# Tail Assembly Chaperone and a Helical Minibinder: A Study in Substitutions

The target is a tail assembly chaperone from Lactobacillaceae.

Target sequence: MLKLDLRNKDGKVEHFQETFVPALKLIEGLKLTPENFPDLDESDWMEKNAEFMASCFEDKSVTKQRILDGVAAWDFNKVFNTFNQQLFGIDPKKVAASESAEKKH

Starting minibinder: SGKEAEVKRLLEEFKAKIANPNTPKEELKAILKRIISLMKEMYGDKSNYMDKEQFDLLAAYVDSIDGEDAHNQLGNVGLFLPLAFSIMAAQ

Predicted complex (target, then binder):
Amino acid sequence: MLKLDLRNKDGKVEHFQETFVPALKLIEGLKLTPENFPDLDESDWMEKNAEFMASCFEDKSVTKQRILDGVAAWDFNKVFNTFNQQLFGIDPKKVAASESAEKKH
Amino acid sequence: SGKEAEVKRLLEEFKAKIANPNTPKEELKAILKRIISLMKEMYGDKSNYMDKEQFDLLAAYVDSIDGEDAHNQLGNVGLFLPLAFSIMAAQ
């Protein structure tokens, strides 16, 4: 499952999720490396990553521009890391929630 | 660097071991946690992609993997780590 939280023009956070992502997107994600795109500068790289993230959502309101407008500048690389983990079915925060529940008396 | 070469060696070892569905999960976990530890040493203070806390969370996630889907879940981590390594090594 993909989850993405984007701030809108009114400053409110909108929550987007995708419950089905084709395996083709995993193949595309595996190829999305700096080695495969050595001529991209940092800003081009950020735009390409935002374009890829948007392409994984069937919800057409999740666009490259919407992501670039809705993610804080200092969070973008962490948002992309979290997105990649989700794409591979990795959910580290699920472990933390589970441990809290187990410590209940 | 020596750590970079060791990460590459461990990634190849994992790739070989994960292809065998009977490889014990604790062996797979040990390889992955060693890779994560090395990458944390190399990149944890200077990467904007993963910080030390995120490396620790990923290692804890790997350690927690259990049950009937464990081989597949460990394999997914094994696909993510080379991608993360490539991104961080390019910085």
């Amino acid at each position: 499952m993909l989850k993405l939280d984007l701030r809108n023009k009114d400053g409110k956070v909108e929550h987007f999720q995708e419950t089905f992502v084709p395996a083709l997107k995993l193949i595309e994600g595996l190829k999305l490396t700096p080695e495969n795109f050595p001529d991209l500068d940092e800003s081009d790289w950020m735009e390409k990553n935002a374009e890829f993230m948007a392409s994984c959502f069937e919800d057409k309101s999740v666009t490259k521009q919407r992501i670039l407008d809705g993610v804080a500048a200092w969070d973008f690389n962490k948002v992309f890391n979290t997105f990649n983990q989700q794409l591979f079915g990795i959910d580290p925060k699920k472990v933390a929630a589970s441990e809290s529940a187990e410590k209940k008396h | 660097s020596g750590k970079e070469a060791e990460v590459k060696r461990l990634l190849e070892e994992f790739k070989a071991k994960i292809a065998n569905p009977n490889t014990p999960k604790e062996e797979l976990k040990a390889i992955l946690k060693r890779i994560i530890s090395l990458m944390k040493e190399m990149y944890g203070d200077k990467s904007n992609y993963m910080d030390k806390e995120q490396f620790d969370l990923l290692a804890a996630y790997v350690d927690s993997i259990d049950g009937e889907d464990a081989h597949n879940q460990l394999g997914n981590v094994g696909l993510f780590l080379p991608l993360a390594f490539s991104i961080m090594a390019a910085q």

Every structure and every binding effect described here was computed, not measured in a laboratory.

## Tyr49Leu

Tyr49 sat in a binder loop. In the starting design, which served as the parent sequence, it lay against the target's Phe80 and Asn81, hydrogen-bonded to Asn81 through its own backbone, and made a further hydrogen bond to the target's Asn84. The substitution put leucine in its place.

With Tyr49Leu swapped in, the binder ended up a weaker one by prediction, and the parent sequence stayed as it was. Leu49 touched only the target's Asn77 and Asn81, and both hydrogen bonds were gone. Binder Leu57 gained a contact with the target's Ala96. Leucine has neither an aromatic ring nor a hydroxyl group, which probably explains the loss among these polar neighbors.

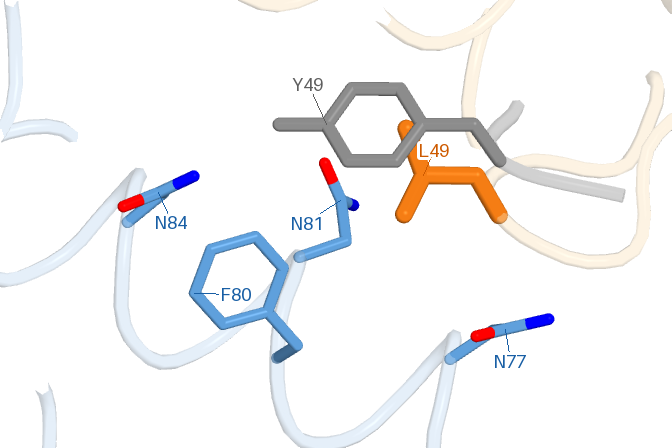
Close-up of Tyr49Leu, with the old side chain gray, the new one orange and the target's Asn77, Phe80, Asn81 and Asn84 blue. Here and below, any dashes link polar atoms that lie close in one sampled model; only those that persist from model to model count as bonds in the text.

## Ala90Pro

Ala90 lay near the end of the binder's fourth helix, where its small side chain rested against the target's Pro34. The mutant carried proline there.

The Ala90Pro substitution was predicted to be neutral with respect to affinity for the target, and it was not carried forward. Pro90 itself kept no lasting contact with the target, but the neighboring binder residue Gln91 moved onto Pro34. That replacement contact may be why the change cost nothing.

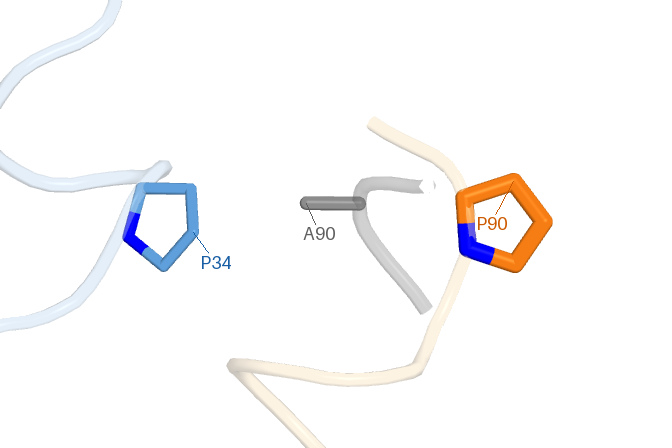
Close-up of Ala90Pro, with the target's Pro34.

## Tyr61His with Leu83Met

This mutant changed two helical positions. Tyr61, on the binder's third helix, hydrogen-bonded through its side chain to the backbone of the target's Gly89 and covered Ile90, Asp91, Pro92 and Val95. Leu83, on the fourth helix, sat against the target's Phe88.

Computed for Tyr61His with Leu83Met: weaker binding to the target. The parent sequence was retained. His61 kept only the contact with Ile90, while Met83 held on to Phe88 and also reached the target's Asn84. The smaller ring of histidine probably covered too little of the surface that tyrosine had filled, although the pair does not show how much each substitution contributed.

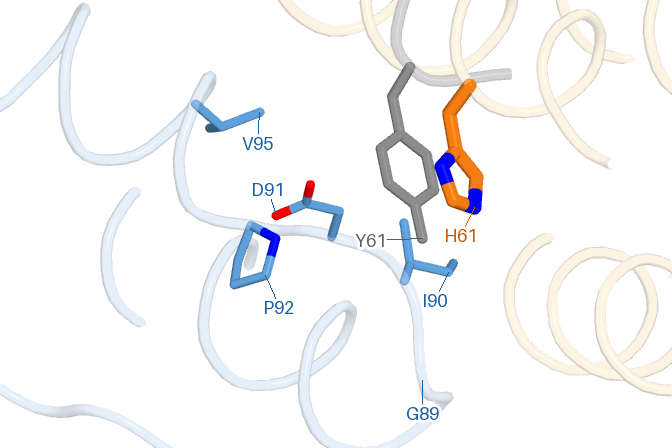
Close-up of Tyr61His, with the target's Gly89, Ile90, Asp91, Pro92 and Val95.

## Gln54Met with Ser86Val

Gln54, on the binder's third helix, made only glancing contact with the target's Lys78 and Asn81. Ser86, on the fourth helix, rested against the target's Thr33. Both were replaced by hydrophobic residues.

Gln54Met with Ser86Val yielded a binder that, compared to the parent sequence, was predicted to grip the target far less firmly. The parent sequence was kept. The model could not settle on how this mutant docked, so its contacts cannot be read. Both substitutions removed polar groups, which may have mattered, but the two effects cannot be separated.

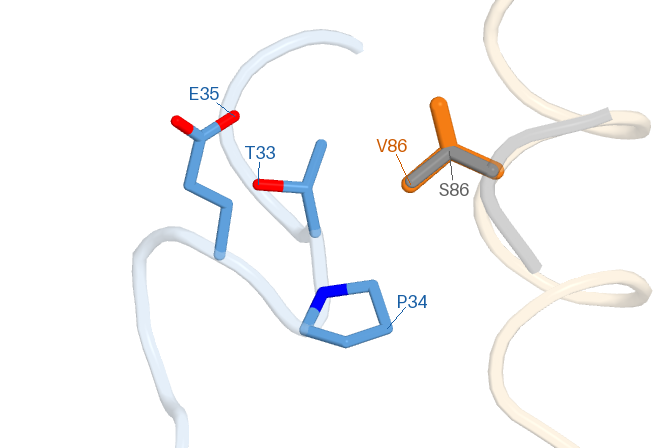
Close-up of Ser86Val, with the target's Thr33, Pro34 and Glu35.

## Met50Pro

Met50 followed Tyr49 in the binder loop and lay against the target's Asn81. Proline took its place.

Introduced into this binder, Met50Pro was a predicted setback for binding, and it was dropped. Pro50 still touched Asn81, but the neighboring Tyr49 lost its contacts with the target's Phe80 and Asn81, along with its backbone hydrogen bond to Asn81. New contacts from binder Ile87 to Phe80 and from binder Gln91 to Asn77 did not make up for this. Proline restricts the backbone, so it may have disturbed the loop that presents Tyr49.

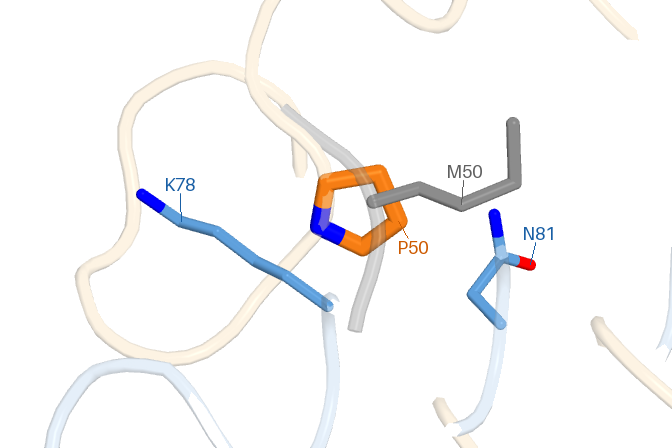
Close-up of Met50Pro, with the old binder laid onto the new pose and the target's Lys78 and Asn81 shown.

## Met50Lys

The same loop position was then given a lysine. The parent residue was still Met50, in contact with the target's Asn81.

Given Met50Lys, the variant was expected to fall far short of the parent sequence in binding the target, which left the parent unchanged. Lys50 found no stable partner on the target. Binder Asn48 lost its contact with Asn77, and Tyr49 lost both its contact with Phe80 and its backbone hydrogen bond to Asn81. Binder Leu57 and Ile87 gained contacts with the target's Ala96 and Phe80. As with proline, the likely cost was the disruption of Tyr49; a positive charge close to the target's Lys78 may have added to it.

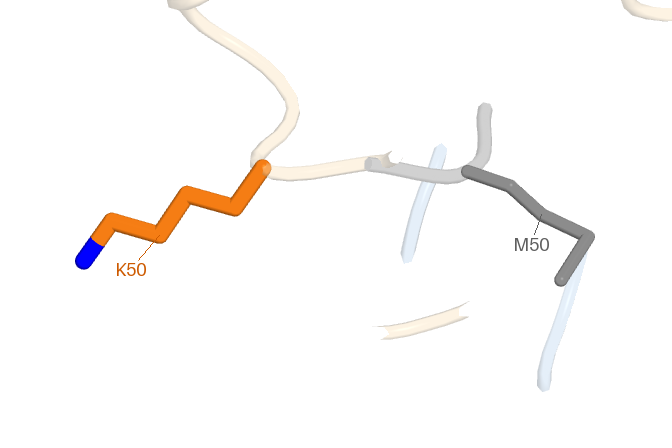
Close-up of Met50Lys, with the old binder laid onto the new pose and no target residue near enough to be drawn.

## Asn76Val

Asn76, on the binder's fourth helix, used its side chain to hydrogen-bond to the backbone of the target's Phe88. Valine cannot make such a bond.

With Asn76Val swapped in, the binder was predicted to end up binding just like the parent sequence, which was kept. Val76 only brushed Phe88. The lost hydrogen bond apparently contributed little overall, or valine's hydrophobic character offset it near this aromatic residue.

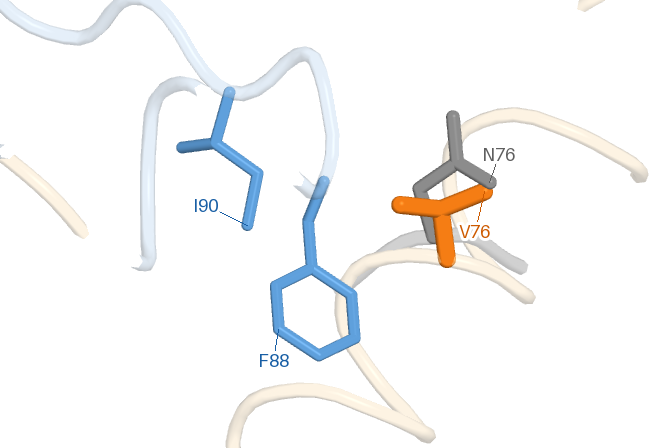
Close-up of Asn76Val, with the target's Phe88 and Ile90.

## Asn76Ser with Leu83Ser

Two residues facing the target's Phe88 became serine together: Asn76, which hydrogen-bonded to its backbone, and Leu83, which lay against it.

The Asn76Ser and Leu83Ser substitutions together reduced predicted affinity for the target, and neither was carried forward. Ser76 had only a marginal contact with Phe88, and Ser83 had no lasting contact at all. Serine is probably too small and too polar to replace leucine beside an aromatic ring. The loss of the Asn76 hydrogen bond had carried no predicted cost in Asn76Val, which points toward position 83, but no mutant tested Leu83Ser alone.

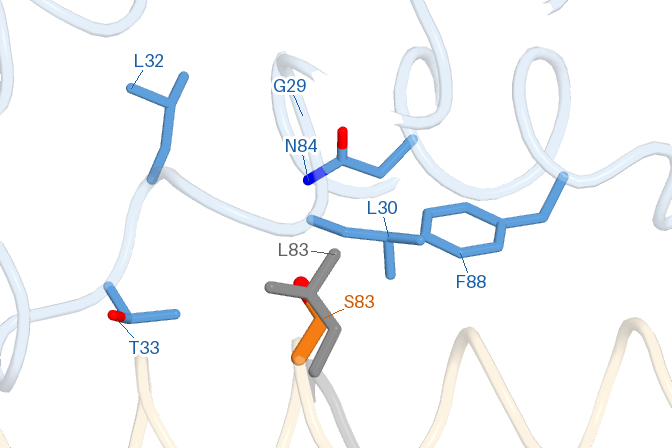
Close-up of Leu83Ser, with the target's Gly29, Leu30, Leu32, Thr33, Asn84 and Phe88.

## Leu58Val

Leu58, on the binder's third helix, sat at the margin of the interface, with a slight contact to the target's Ile90. Valine shortened the side chain while keeping it hydrophobic.

Computed for Leu58Val: unaltered binding to the target. The parent sequence stood. Val58 grazed the target's Gln85 and Pro92 instead, and binder Gln54 gained a hydrogen bond to Gln85. A small change at a position with so little contact would be expected to matter little, and the new hydrogen bond brought no visible benefit.

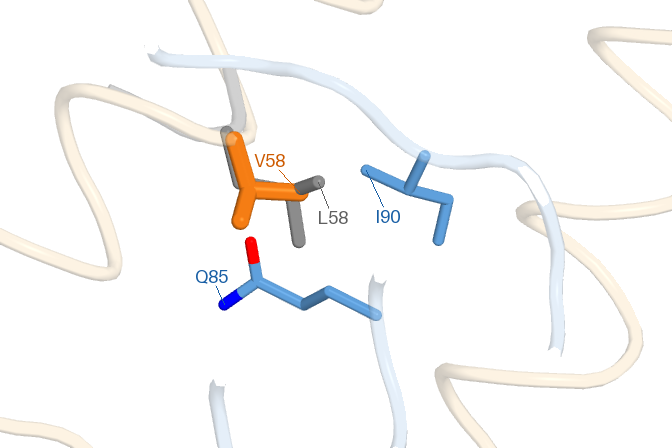
Close-up of Leu58Val, with the target's Gln85 and Ile90.

## Tyr49Glu with Asp51His

Both substitutions fell in the binder loop. Tyr49 contacted the target's Phe80 and Asn81 and hydrogen-bonded to Asn81 and Asn84, while Asp51 formed a salt bridge with the target's Lys78.

Tyr49Glu with Asp51His yielded a binder that, compared to the parent sequence, was predicted to grip the target far less firmly. It was set aside. The model gave no dependable placement for the mutant, so no new contacts can be described. The likely reasons are the loss of the aromatic ring at 49 and of the negative charge facing Lys78, though their shares remain unknown.

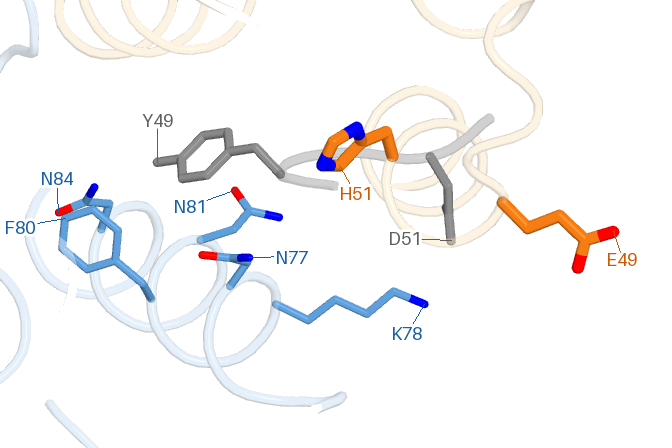
Close-up of Tyr49Glu and Asp51His, laid onto the earlier design's pose, with the target's Asn77, Lys78, Phe80, Asn81 and Asn84.

## Gln54Tyr

Gln54 returned as the site of change, this time alone. Its contacts with the target's Lys78 and Asn81 were slight, and tyrosine offered a much larger side chain.

Introduced into this binder, Gln54Tyr was a predicted setback for binding, and the parent sequence was retained. Tyr54 made only passing contact with the target's Asn81, Gln85 and Lys93. The added bulk probably found no surface to rest on among these polar and charged residues.

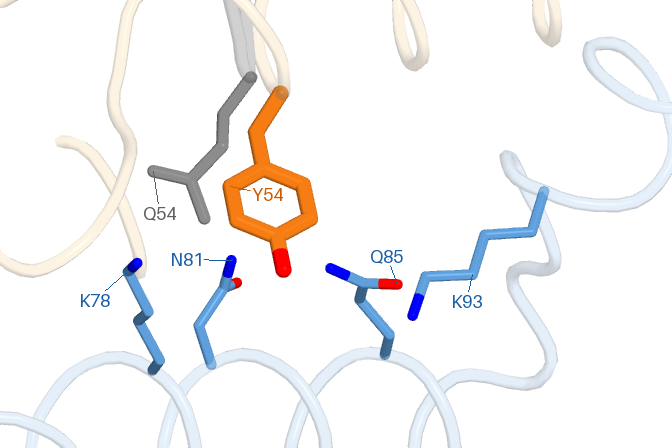
Close-up of Gln54Tyr, with the target's Lys78, Asn81, Gln85 and Lys93.

## Tyr49Leu with Phe80Val

Tyr49Leu reappeared here, joined by a change on the fourth helix. Binder Phe80 sat among the target's Asn84, Gln85, Phe88 and Ile90, and Tyr49 made the loop contacts already described.

Given Tyr49Leu with Phe80Val, the variant was expected to fall far short of the parent sequence in binding the target, and neither change was kept. No reliable docked arrangement emerged. Tyr49Leu alone had been predicted to weaken binding, but less severely, so replacing a broad aromatic ring with the smaller valine probably added to the damage.

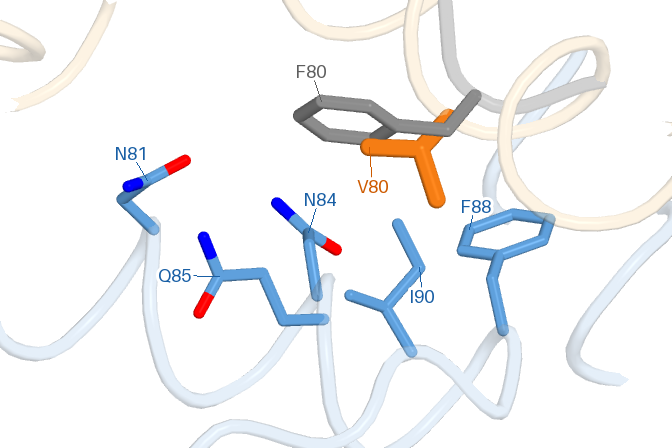
Close-up of Phe80Val, with the target's Asn81, Asn84, Gln85, Phe88 and Ile90.

## Gln54Phe with Val77Ala

Here the lightly engaged Gln54 became phenylalanine, and Val77, which lay against the target's Ile90 from the binder's fourth helix, became alanine.

With Gln54Phe and Val77Ala swapped in, the binder ended up much weaker by prediction, and the parent sequence remained. Its docked position was too uncertain for contacts to be read. An aromatic residue at 54 had already looked unfavorable in Gln54Tyr, and alanine offers less hydrophobic surface to Ile90. Either change may have contributed.

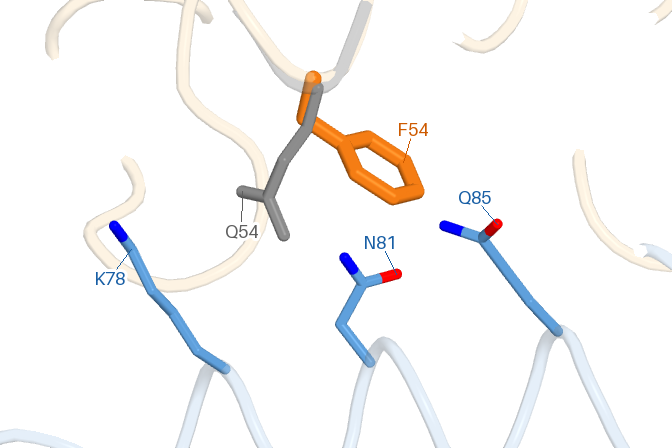
Close-up of Gln54Phe, laid onto the earlier design's pose, with the target's Lys78, Asn81 and Gln85.

## Tyr61Ser

Tyr61 was changed on its own this time. It still hydrogen-bonded to the backbone of the target's Gly89 and covered Ile90, Asp91, Pro92 and Val95.

The Tyr61Ser substitution reduced predicted affinity for the target and was not carried forward. Ser61 hydrogen-bonded to the backbone of Asp91, but the other contacts disappeared. One hydrogen bond from a small side chain probably could not repay the loss of a large aromatic surface.

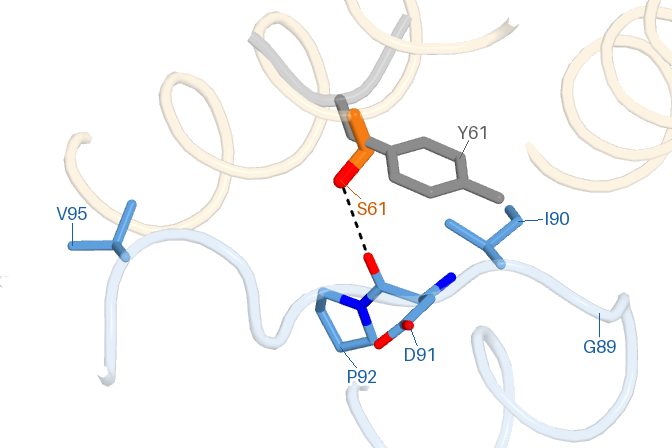
Close-up of Tyr61Ser, with the target's Gly89, Ile90, Asp91, Pro92 and Val95.

## Phe80Tyr

Binder Phe80 contacted the target's Asn84, Gln85, Phe88 and Ile90. Tyrosine kept the ring and added a hydroxyl group.

Computed for Phe80Tyr: tighter binding to the target. The substitution was carried forward, giving a new parent sequence. Tyr80 kept all four contacts and gained hydrogen bonds to the target's Asn81 and Gln85, while binder Asp51 settled more closely against Lys78. The likely advantage was a polar group added among polar neighbors at no cost to the aromatic contacts.

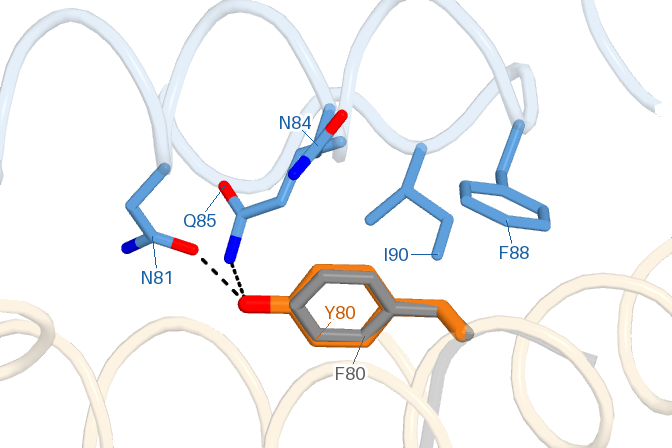
Close-up of Phe80Tyr, with the target's Asn81, Asn84, Gln85, Phe88 and Ile90.

## Ala30Gly with Gln54Glu

This mutant was built on the parent sequence containing Tyr80. Ala30, on the binder's second helix, had no lasting contact with the target. Gln54 lightly touched the target's Lys78, Asn81 and Thr82.

Ala30Gly with Gln54Glu yielded a binder that, compared to the parent sequence, was predicted to grip the target just as firmly. Neither change was kept. Gly30 remained out of contact, while Glu54 formed a salt bridge with Lys78. Binder Asp51 already paired with that lysine, so a second negative charge may have added little.

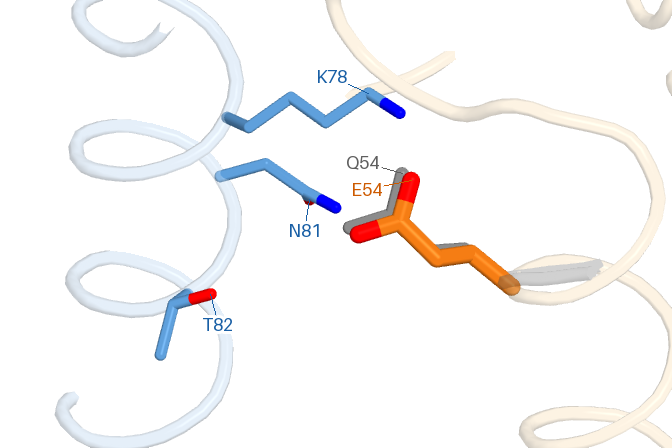
Close-up of Gln54Glu, with the target's Lys78, Asn81 and Thr82.

## Met42Ile with Leu83His

Met42, on the binder's second helix, had no lasting contact with the target. Leu83, on the fourth, rested against the target's Phe88. The two were replaced together in the parent sequence carrying Tyr80.

Introduced into this binder, Met42Ile with Leu83His was a predicted improvement for binding, and both substitutions were carried forward. Ile42 still made no contact. His83 kept Phe88, added contacts with the target's Leu30 and Thr33, and hydrogen-bonded to the backbones of Gly29 and Leu32. Tyr61 lost its hydrogen bond to Gly89, and Tyr80 its contact with Asn84. Histidine's ring and polar character probably suited this mixed surface, but no mutant separated its effect from that of Met42Ile.

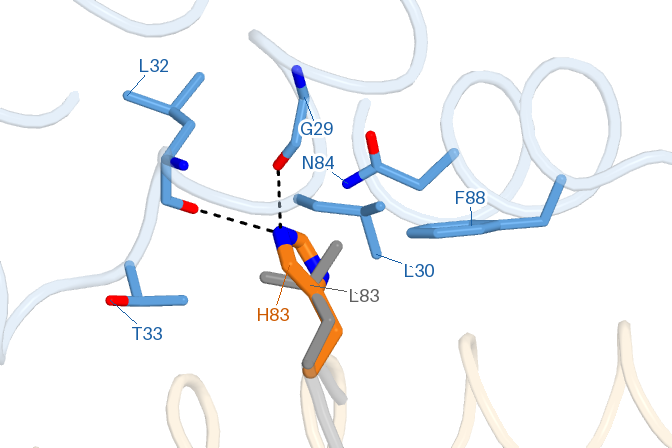
Close-up of Leu83His, with the target's Gly29, Leu30, Leu32, Thr33, Asn84 and Phe88.

## The best design

The overall best was the starting design with Phe80Tyr, Met42Ile and Leu83His, and it was predicted to bind far better than the start.

Final sequence: SGKEAEVKRLLEEFKAKIANPNTPKEELKAILKRIISLMKEIYGDKSNYMDKEQFDLLAAYVDSIDGEDAHNQLGNVGLYLPHAFSIMAAQ

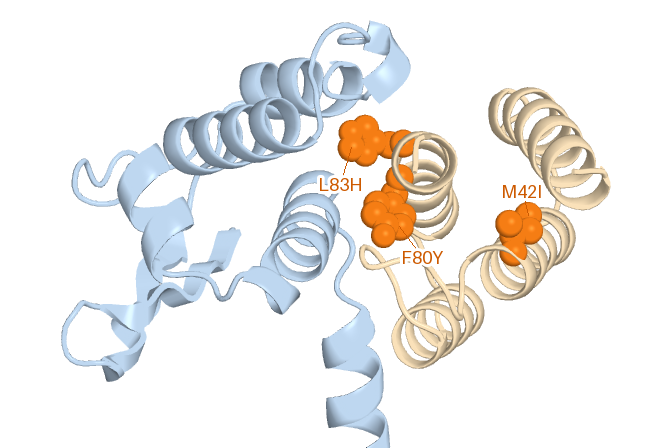
The whole final complex, with the target pale blue, the binder pale orange, and the side chains that differ from the start shown as orange spheres.

## What this target wants from a binder

The predictions favor an aromatic, hydrogen-bonding anchor at binder position 49, facing the target's Phe80, Asn81 and Asn84. Leucine weakened it, and glutamate failed in a pair. Position 50 is best left as methionine, since proline and lysine both disturbed Tyr49. Asp51 suits the target's Lys78, although its replacement was tested only alongside Tyr49Glu.

On the third helix, the predictions favor tyrosine at 61, whose broad ring covers Ile90, Asp91, Pro92 and Val95; serine was too small, and histidine fared poorly in a pair. Position 54 accepts glutamine, and apparently glutamate, but tyrosine there was unfavorable.

On the fourth helix, tyrosine at 80 is the clearest gain, joining aromatic contact to hydrogen bonds. Histidine at 83 looks promising beside Phe88 and the exposed backbone of Gly29 and Leu32, with the caution that it arrived together with Met42Ile. Positions 58, 76 and 90 tolerated the single changes tried.

The predictions advise against trading large aromatic side chains for small ones, placing a positive charge near Lys78, or adding bulk where the target offers no surface to receive it.